Biochemist: The starting design is a nanobody: QVQLVETGGGLVQAGGSLRLSCAASGSTFSSYYMGWFRQAPGKEREFVATISRSGGRTYYADSVKGRFTISRDNGKNMVYLQMHSLKPEDTAIYYCAAALSALFMFIGNPDYWGQGTQVTVSS

Its target is a DUF4242 domain-containing protein from Pseudomonadota: MKTAFHPLRTLAVAALCALTLSGTALARDIGDTTSTNHRYVIQRSFPKGALDGLDAATKAKVNQTNARFGVKWLMSFANGDKTKTFCVYEGPTEAAIREAAKANHLPVDSITEVPVTLDAH

Predicted structure:
Amino acid sequence: MKTAFHPLRTLAVAALCALTLSGTALARDIGDTTSTNHRYVIQRSFPKGALDGLDAATKAKVNQTNARFGVKWLMSFANGDKTKTFCVYEGPTEAAIREAAKANHLPVDSITEVPVTLDAH
Amino acid sequence: QVQLVETGGGLVQAGGSLRLSCAASGSTFSSYYMGWFRQAPGKEREFVATISRSGGRTYYADSVKGRFTISRDNGKNMVYLQMHSLKPEDTAIYYCAAALSALFMFIGNPDYWGQGTQVTVSS
């Protein structure tokens, strides 16, 4: 920890960096995410029908396999006929994400690290 | 455990027809999606068709749509692949497969595989 990050005068600057970001909360969130896992979006292509009947048992098997690599499936978004998915994952590295997908035999079109969250507010 | 045995393979002329059968033994046949894959020499195994647990939904690879029909008889624990208008490129070893969900069938990760039956289409 750096005690010399210039708190004396910069606290006057704190008005600018204060930022509703609630600097401490934002900083804690950023710091915490760098210590364990990173967030990724995986794009996948499936034949029409492949995701019909995606039930709890199937999801549990995918989650169990992912866990062997420290990988977590958070959620997915799909187009209307479920032939393209955008899957949000956490994992220690892109390599771990790829190995988990390989072990599940799931297709991967691309993997993009997405560490920054943006919302409507 | 489920065991799958394919029959009905053989040599057929281009434009001809052939019906493959898959006999399933063991528990809970009706709990599985059933399907067919094929592997041509020097190629990877590829999805051909799958049928839902009840038989109410069927899915086909684009290369076989309109020519192949998958069906099942849950009373006899049988799955069939009726093949029409056969082409030389349909030549392959055909495998019966069983999976708990459509997803695992489509991605080539079924729970059980048969030993395969050879289909050869001559010109």

How does the nanobody sit?

Structural biologist: Every structure and binding outcome here is computed, not measured. Numbering runs sequentially along each chain, without an antibody scheme.

The binder's CDR3 lies across two target loops and a helix. Its L103 nestles against the target's F46, L51 and T58, and its F106 covers P47, G49 and A50. Binder S101 hydrogen-bonds to T58, F104 leans on T58 and K61, I107 and N109 meet H105, and D111 pairs with K61. From CDR2, R53 and R57 form salt bridges with the target's D55 and D52, while Y59 hydrogen-bonds to D52.

Biochemist: Each trial is compared with the best design so far, the reference. Might the I107M variant be expected to bind more poorly?

Structural biologist: No, it is predicted to bind far better and becomes the reference. Isoleucine touches only the target's H105, whereas methionine also reaches F46 and P107. The binder's L103 gains contact with target L106 too. A longer, flexible hydrophobic chain probably fills this nonpolar patch better.

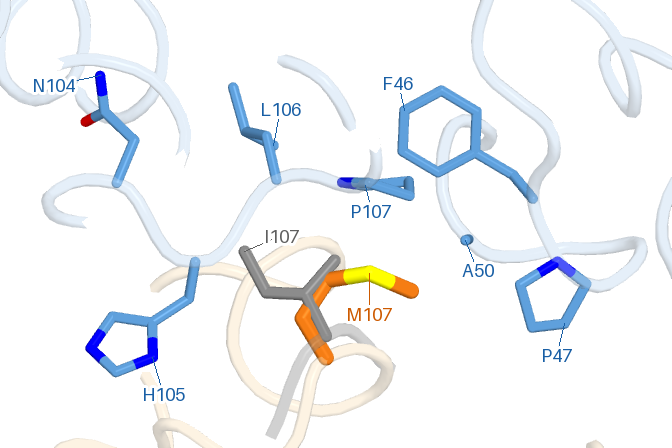
I107M near the target's F46, H105 and P107, with the old side chain gray, the new one orange and target residues blue. In every panel, a dashed line is a polar contact in that particular model; the discussion ignores those that don't recur across predictions.

Biochemist: Does predicted binding survive L103P intact?

Structural biologist: No, it weakens greatly. Leucine lies among the target's F46, L51, T58 and L106, and with proline the complex cannot be placed reliably. Proline likely removes a hydrophobic anchor and constrains the loop's backbone.

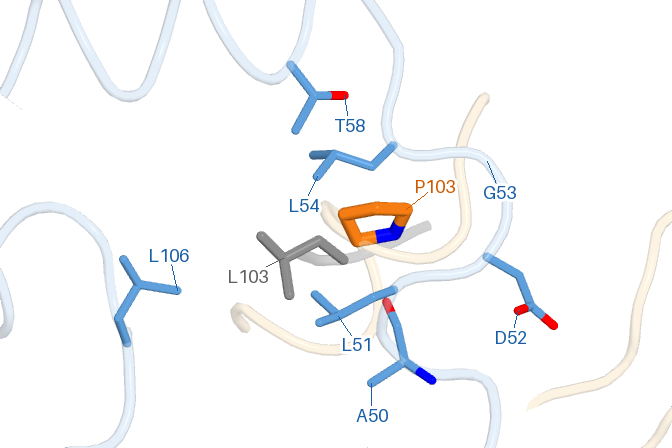
L103P with the target's L51, T58 and L106.

Biochemist: What happens to predicted affinity when M107R is introduced?

Structural biologist: It falls steeply. Methionine's contacts with the target's F46, H105 and P107 give way to an uncertain binding mode. Arginine is also long and flexible, but its charge presumably suits this greasy patch poorly.

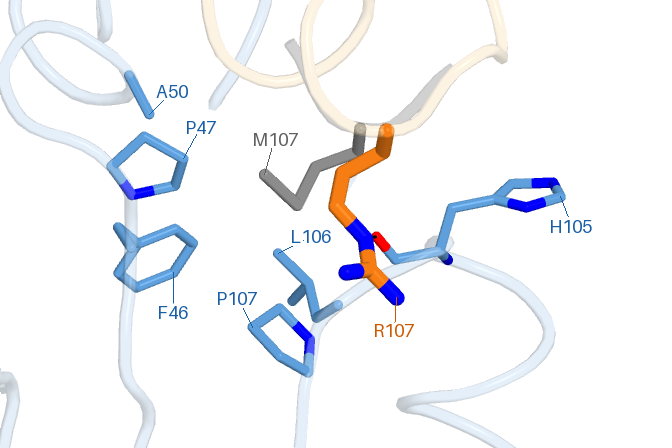
M107R beside the target's F46, H105 and P107.

Biochemist: In your view, does F104T push affinity up or down?

Structural biologist: Far down, by the prediction. Phenylalanine rests against T58 and K61 on the target helix, while threonine makes no lasting contact. It is probably too short to replace the ring.

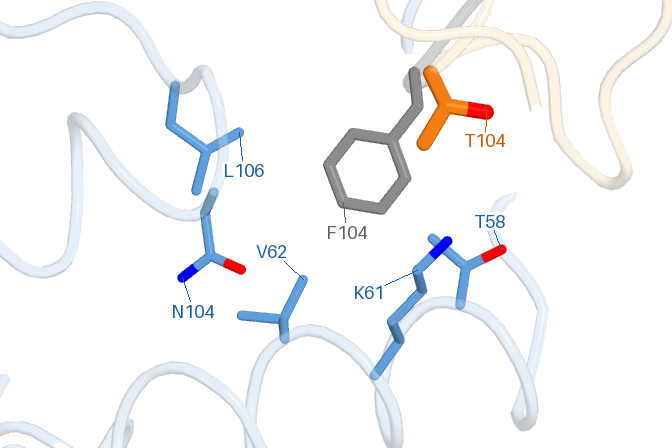
F104T facing the target's T58, K61 and V62.

Biochemist: Explain what S101D/F106I is expected to do to binding.

Structural biologist: It should impair binding severely. In the reference, serine hydrogen-bonds to the target's T58 and phenylalanine covers P47, G49 and A50. The variant has no dependable pose. Either the added charge or the missing ring could be responsible.

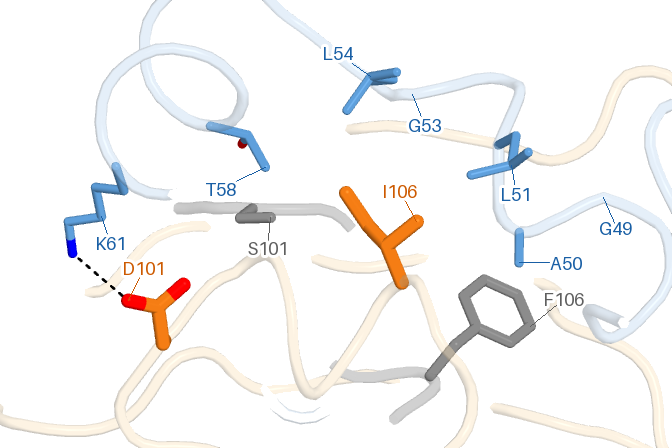
S101D/F106I with the target's G49, A50, T58 and K61.

Biochemist: Does S101T alone render the binder less effective?

Structural biologist: Yes, far less effective in the prediction. Threonine keeps a hydroxyl that could in principle bond to the target's T58, yet no convincing complex emerges. I infer that the site suits serine's particular combination of small size and hydroxyl.

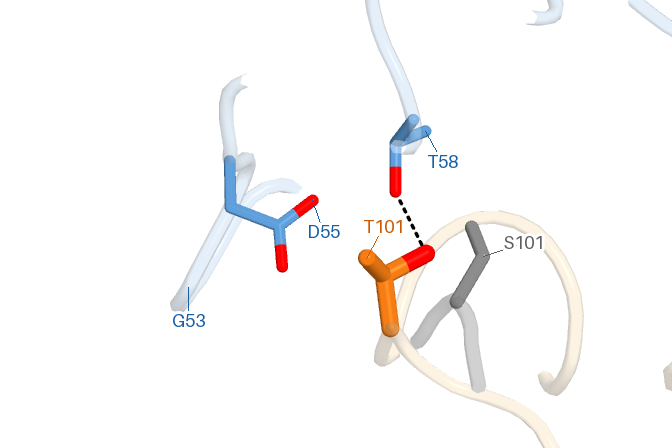
S101T near the target's D55 and T58.

Biochemist: Might the S52N/N109Q variant be expected to bind more poorly?

Structural biologist: No, it should bind far better, and both swaps enter the reference. Binder position 52 has no persistent target contact before or after, and glutamine meets H105 as asparagine does. The binder even loses its M107 contact with target P107 and its D111 salt bridge to K61. The contacts don't explain the gain, and neither swap can be credited alone.

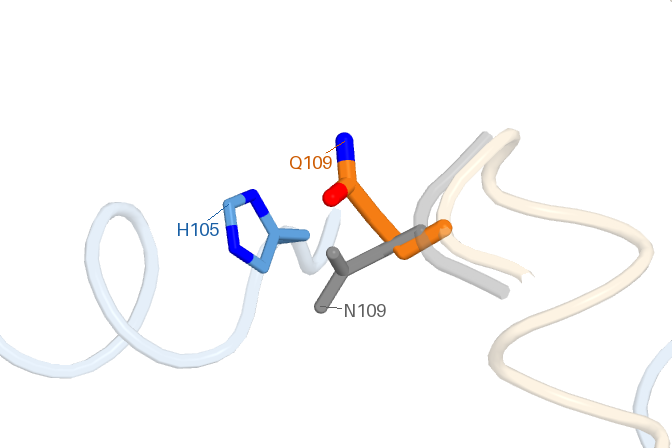
N109Q beside the target's H105.

Biochemist: Does predicted binding survive L103F intact?

Structural biologist: No, it weakens sharply. The ring keeps leucine's contacts with the target's F46, T58 and L106 and adds A50, L51 and L54, while binder F104 regains T58. However, CDR2 loses the R53 salt bridge to target D55 and the Y59 hydrogen bond to D52. The extra bulk may shift the binder at the expense of those polar links.

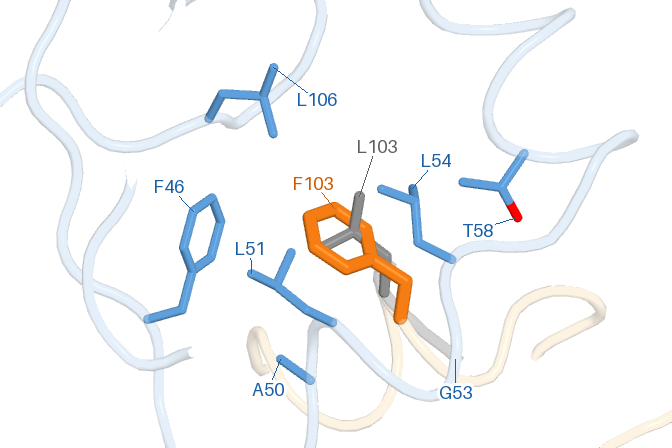
L103F among the target's F46, L51, L54, T58 and L106.

Biochemist: What happens to predicted affinity with Q109D?

Structural biologist: It falls. Aspartate stays against the target's H105 and adds a hydrogen bond to it, so the contacts don't account for the decline. Partly shielding a charge from water may cost more than that bond returns.

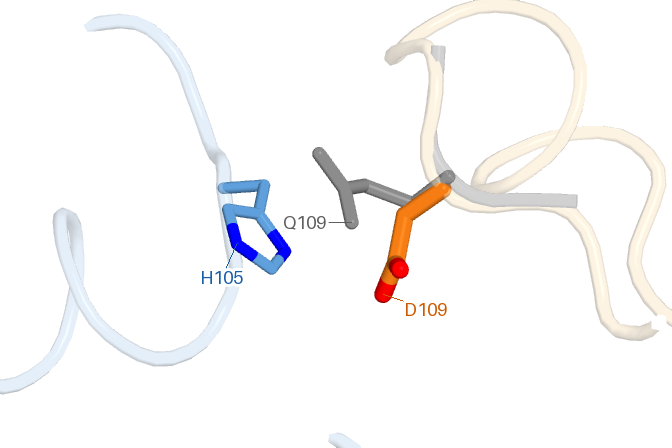
Q109D next to the target's H105.

Biochemist: Does A102L push affinity up or down?

Structural biologist: Up, the prediction says, so it joins the reference. Alanine touches the target's G53, whereas leucine lies against D52. Covering more of this loop plausibly outweighs a contact lost between binder M107 and target P47.

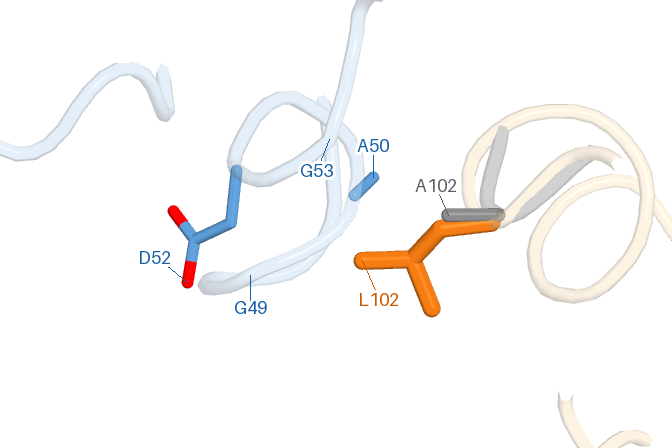
A102L near the target's D52 and G53.

Biochemist: Explain what Y33R/F106Y is expected to do to binding.

Structural biologist: It is predicted to impair binding badly. In CDR1, Y33 only grazes the target's G53, and arginine merely brushes G53 and D55. Tyrosine at binder position 106 keeps the contacts with P47, G49 and A50 and adds a hydrogen bond to the K48 backbone, while binder L103 picks up target L51. Nothing there explains the drop, and the two swaps cannot be separated.

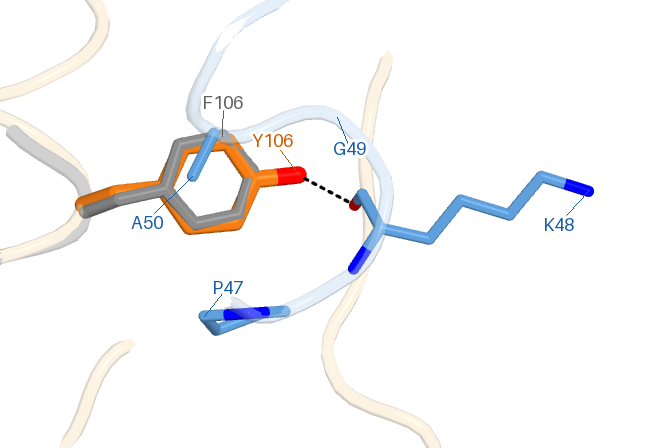
F106Y over the target's P47, K48, G49 and A50.

Biochemist: Does L102F render the binder less effective?

Structural biologist: Yes, it is expected to bind far less well. Leucine fits against the target's D52, but phenylalanine leaves the pose unresolved. Since leucine improves on alanine, this spot seems to accept a medium aliphatic chain but not a broad, rigid ring.

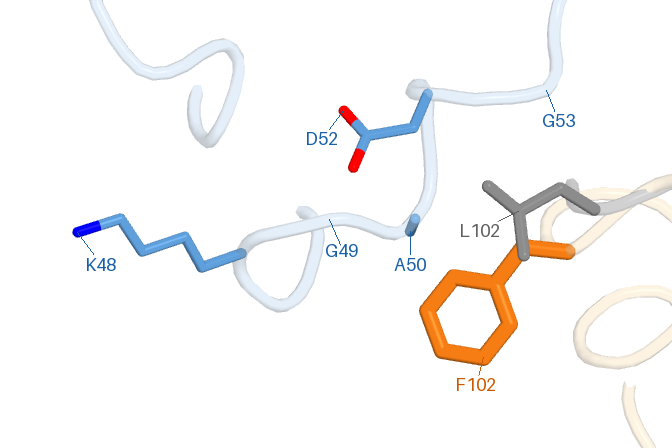
L102F beside the target's G49, A50, D52 and G53.

Biochemist: Might the Y33P/L100I variant be expected to bind more poorly?

Structural biologist: Yes, poorer binding is expected. Proline gives up tyrosine's faint contact with the target's G53. Isoleucine settles against K61, where leucine only skims D55. The binder also recovers a backbone hydrogen bond from L103 to target A50 and the salt bridge from D111 to K61. Proline might disturb the nanobody's own structure, but neither swap is isolated.

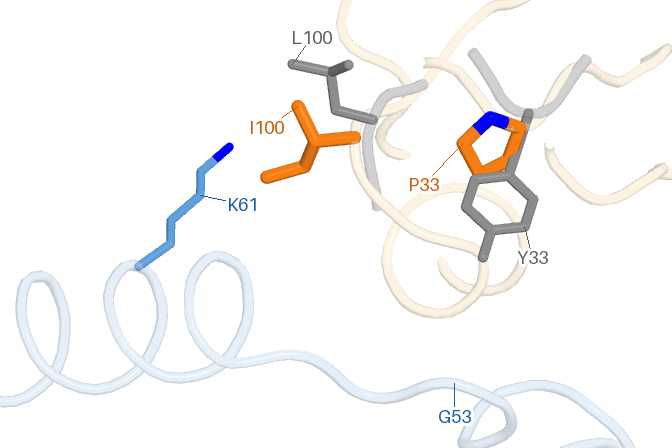
Y33P/L100I with the target's G53 and K61.

Biochemist: Does predicted binding survive S101G/F106P intact?

Structural biologist: No, it weakens drastically, and no trustworthy pose remains. Glycine removes the hydroxyl that bonds to the target's T58, and proline removes the ring covering P47, G49 and A50. Either could also reshape CDR3.

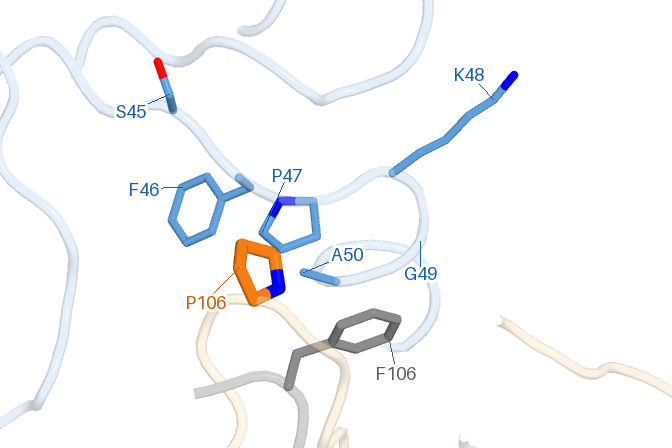
F106P by the target's P47, G49 and A50, with the variant laid onto the earlier design's pose.

Biochemist: What happens to predicted affinity with L100N/S101D?

Structural biologist: It drops a long way. Asparagine trades leucine's glancing contact with the target's D55 for an equally faint one with K61. Aspartate keeps the hydrogen bond to T58 and forms a salt bridge with K61, and binder L102 gains target G53. But the new carboxylate sits close to the target's D55. That repulsion is a plausible cause, though L100N may contribute.

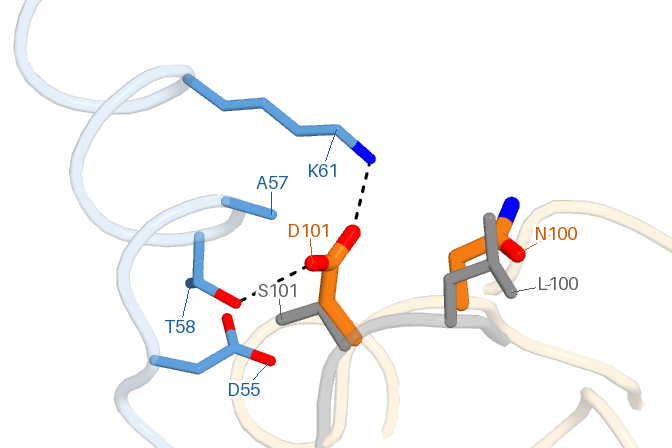
L100N/S101D near the target's D55, T58 and K61.

Biochemist: Which design is best overall?

Structural biologist: The one carrying S52N/A102L/I107M/N109Q. It is predicted to bind far better than the start, with a confidently modelled interface.

Its sequence is: QVQLVETGGGLVQAGGSLRLSCAASGSTFSSYYMGWFRQAPGKEREFVATINRSGGRTYYADSVKGRFTISRDNGKNMVYLQMHSLKPEDTAIYYCAAALSLLFMFMGQPDYWGQGTQVTVSS

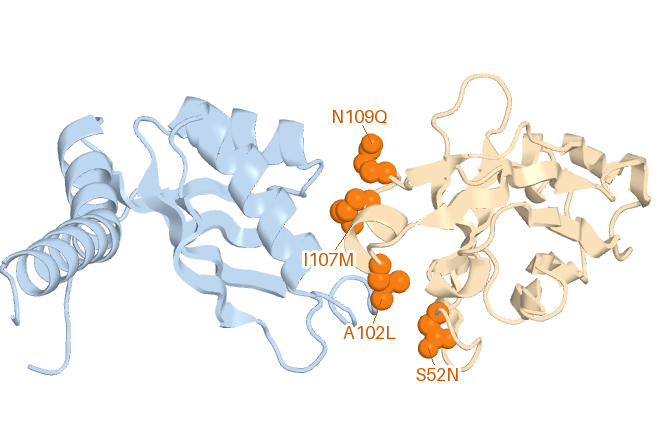
The whole final complex, with the target pale blue, the binder pale orange and side chains that differ from the start as orange spheres.

Biochemist: So what does this target want from a binder?

Structural biologist: The predictions favor a largely hydrophobic CDR3 with closely matched side chains. They favor leucine at binder position 103 against the target's F46, T58 and L106, methionine at 107 against F46, and leucine at 102 against D52. Phenylalanine suits binder position 104 beside K61. It is also worth keeping at 106 over P47, G49 and A50, although that position never changes alone.

For polar contacts, the favored design uses binder S101 to bond with the target's T58 and Y59 to bond with D52. Its neutral Q109 lies against H105, with the benefit of that swap inseparable from that of S52N.

The predictions disfavor phenylalanine at binder positions 102 and 103, proline at 103, threonine at 101 or 104, arginine at 107 and aspartate at 109. An acid near the target's D55 is also suspect. Extra contacts alone are a poor guide, since several variants gain hydrogen bonds or salt bridges and are still predicted to bind worse.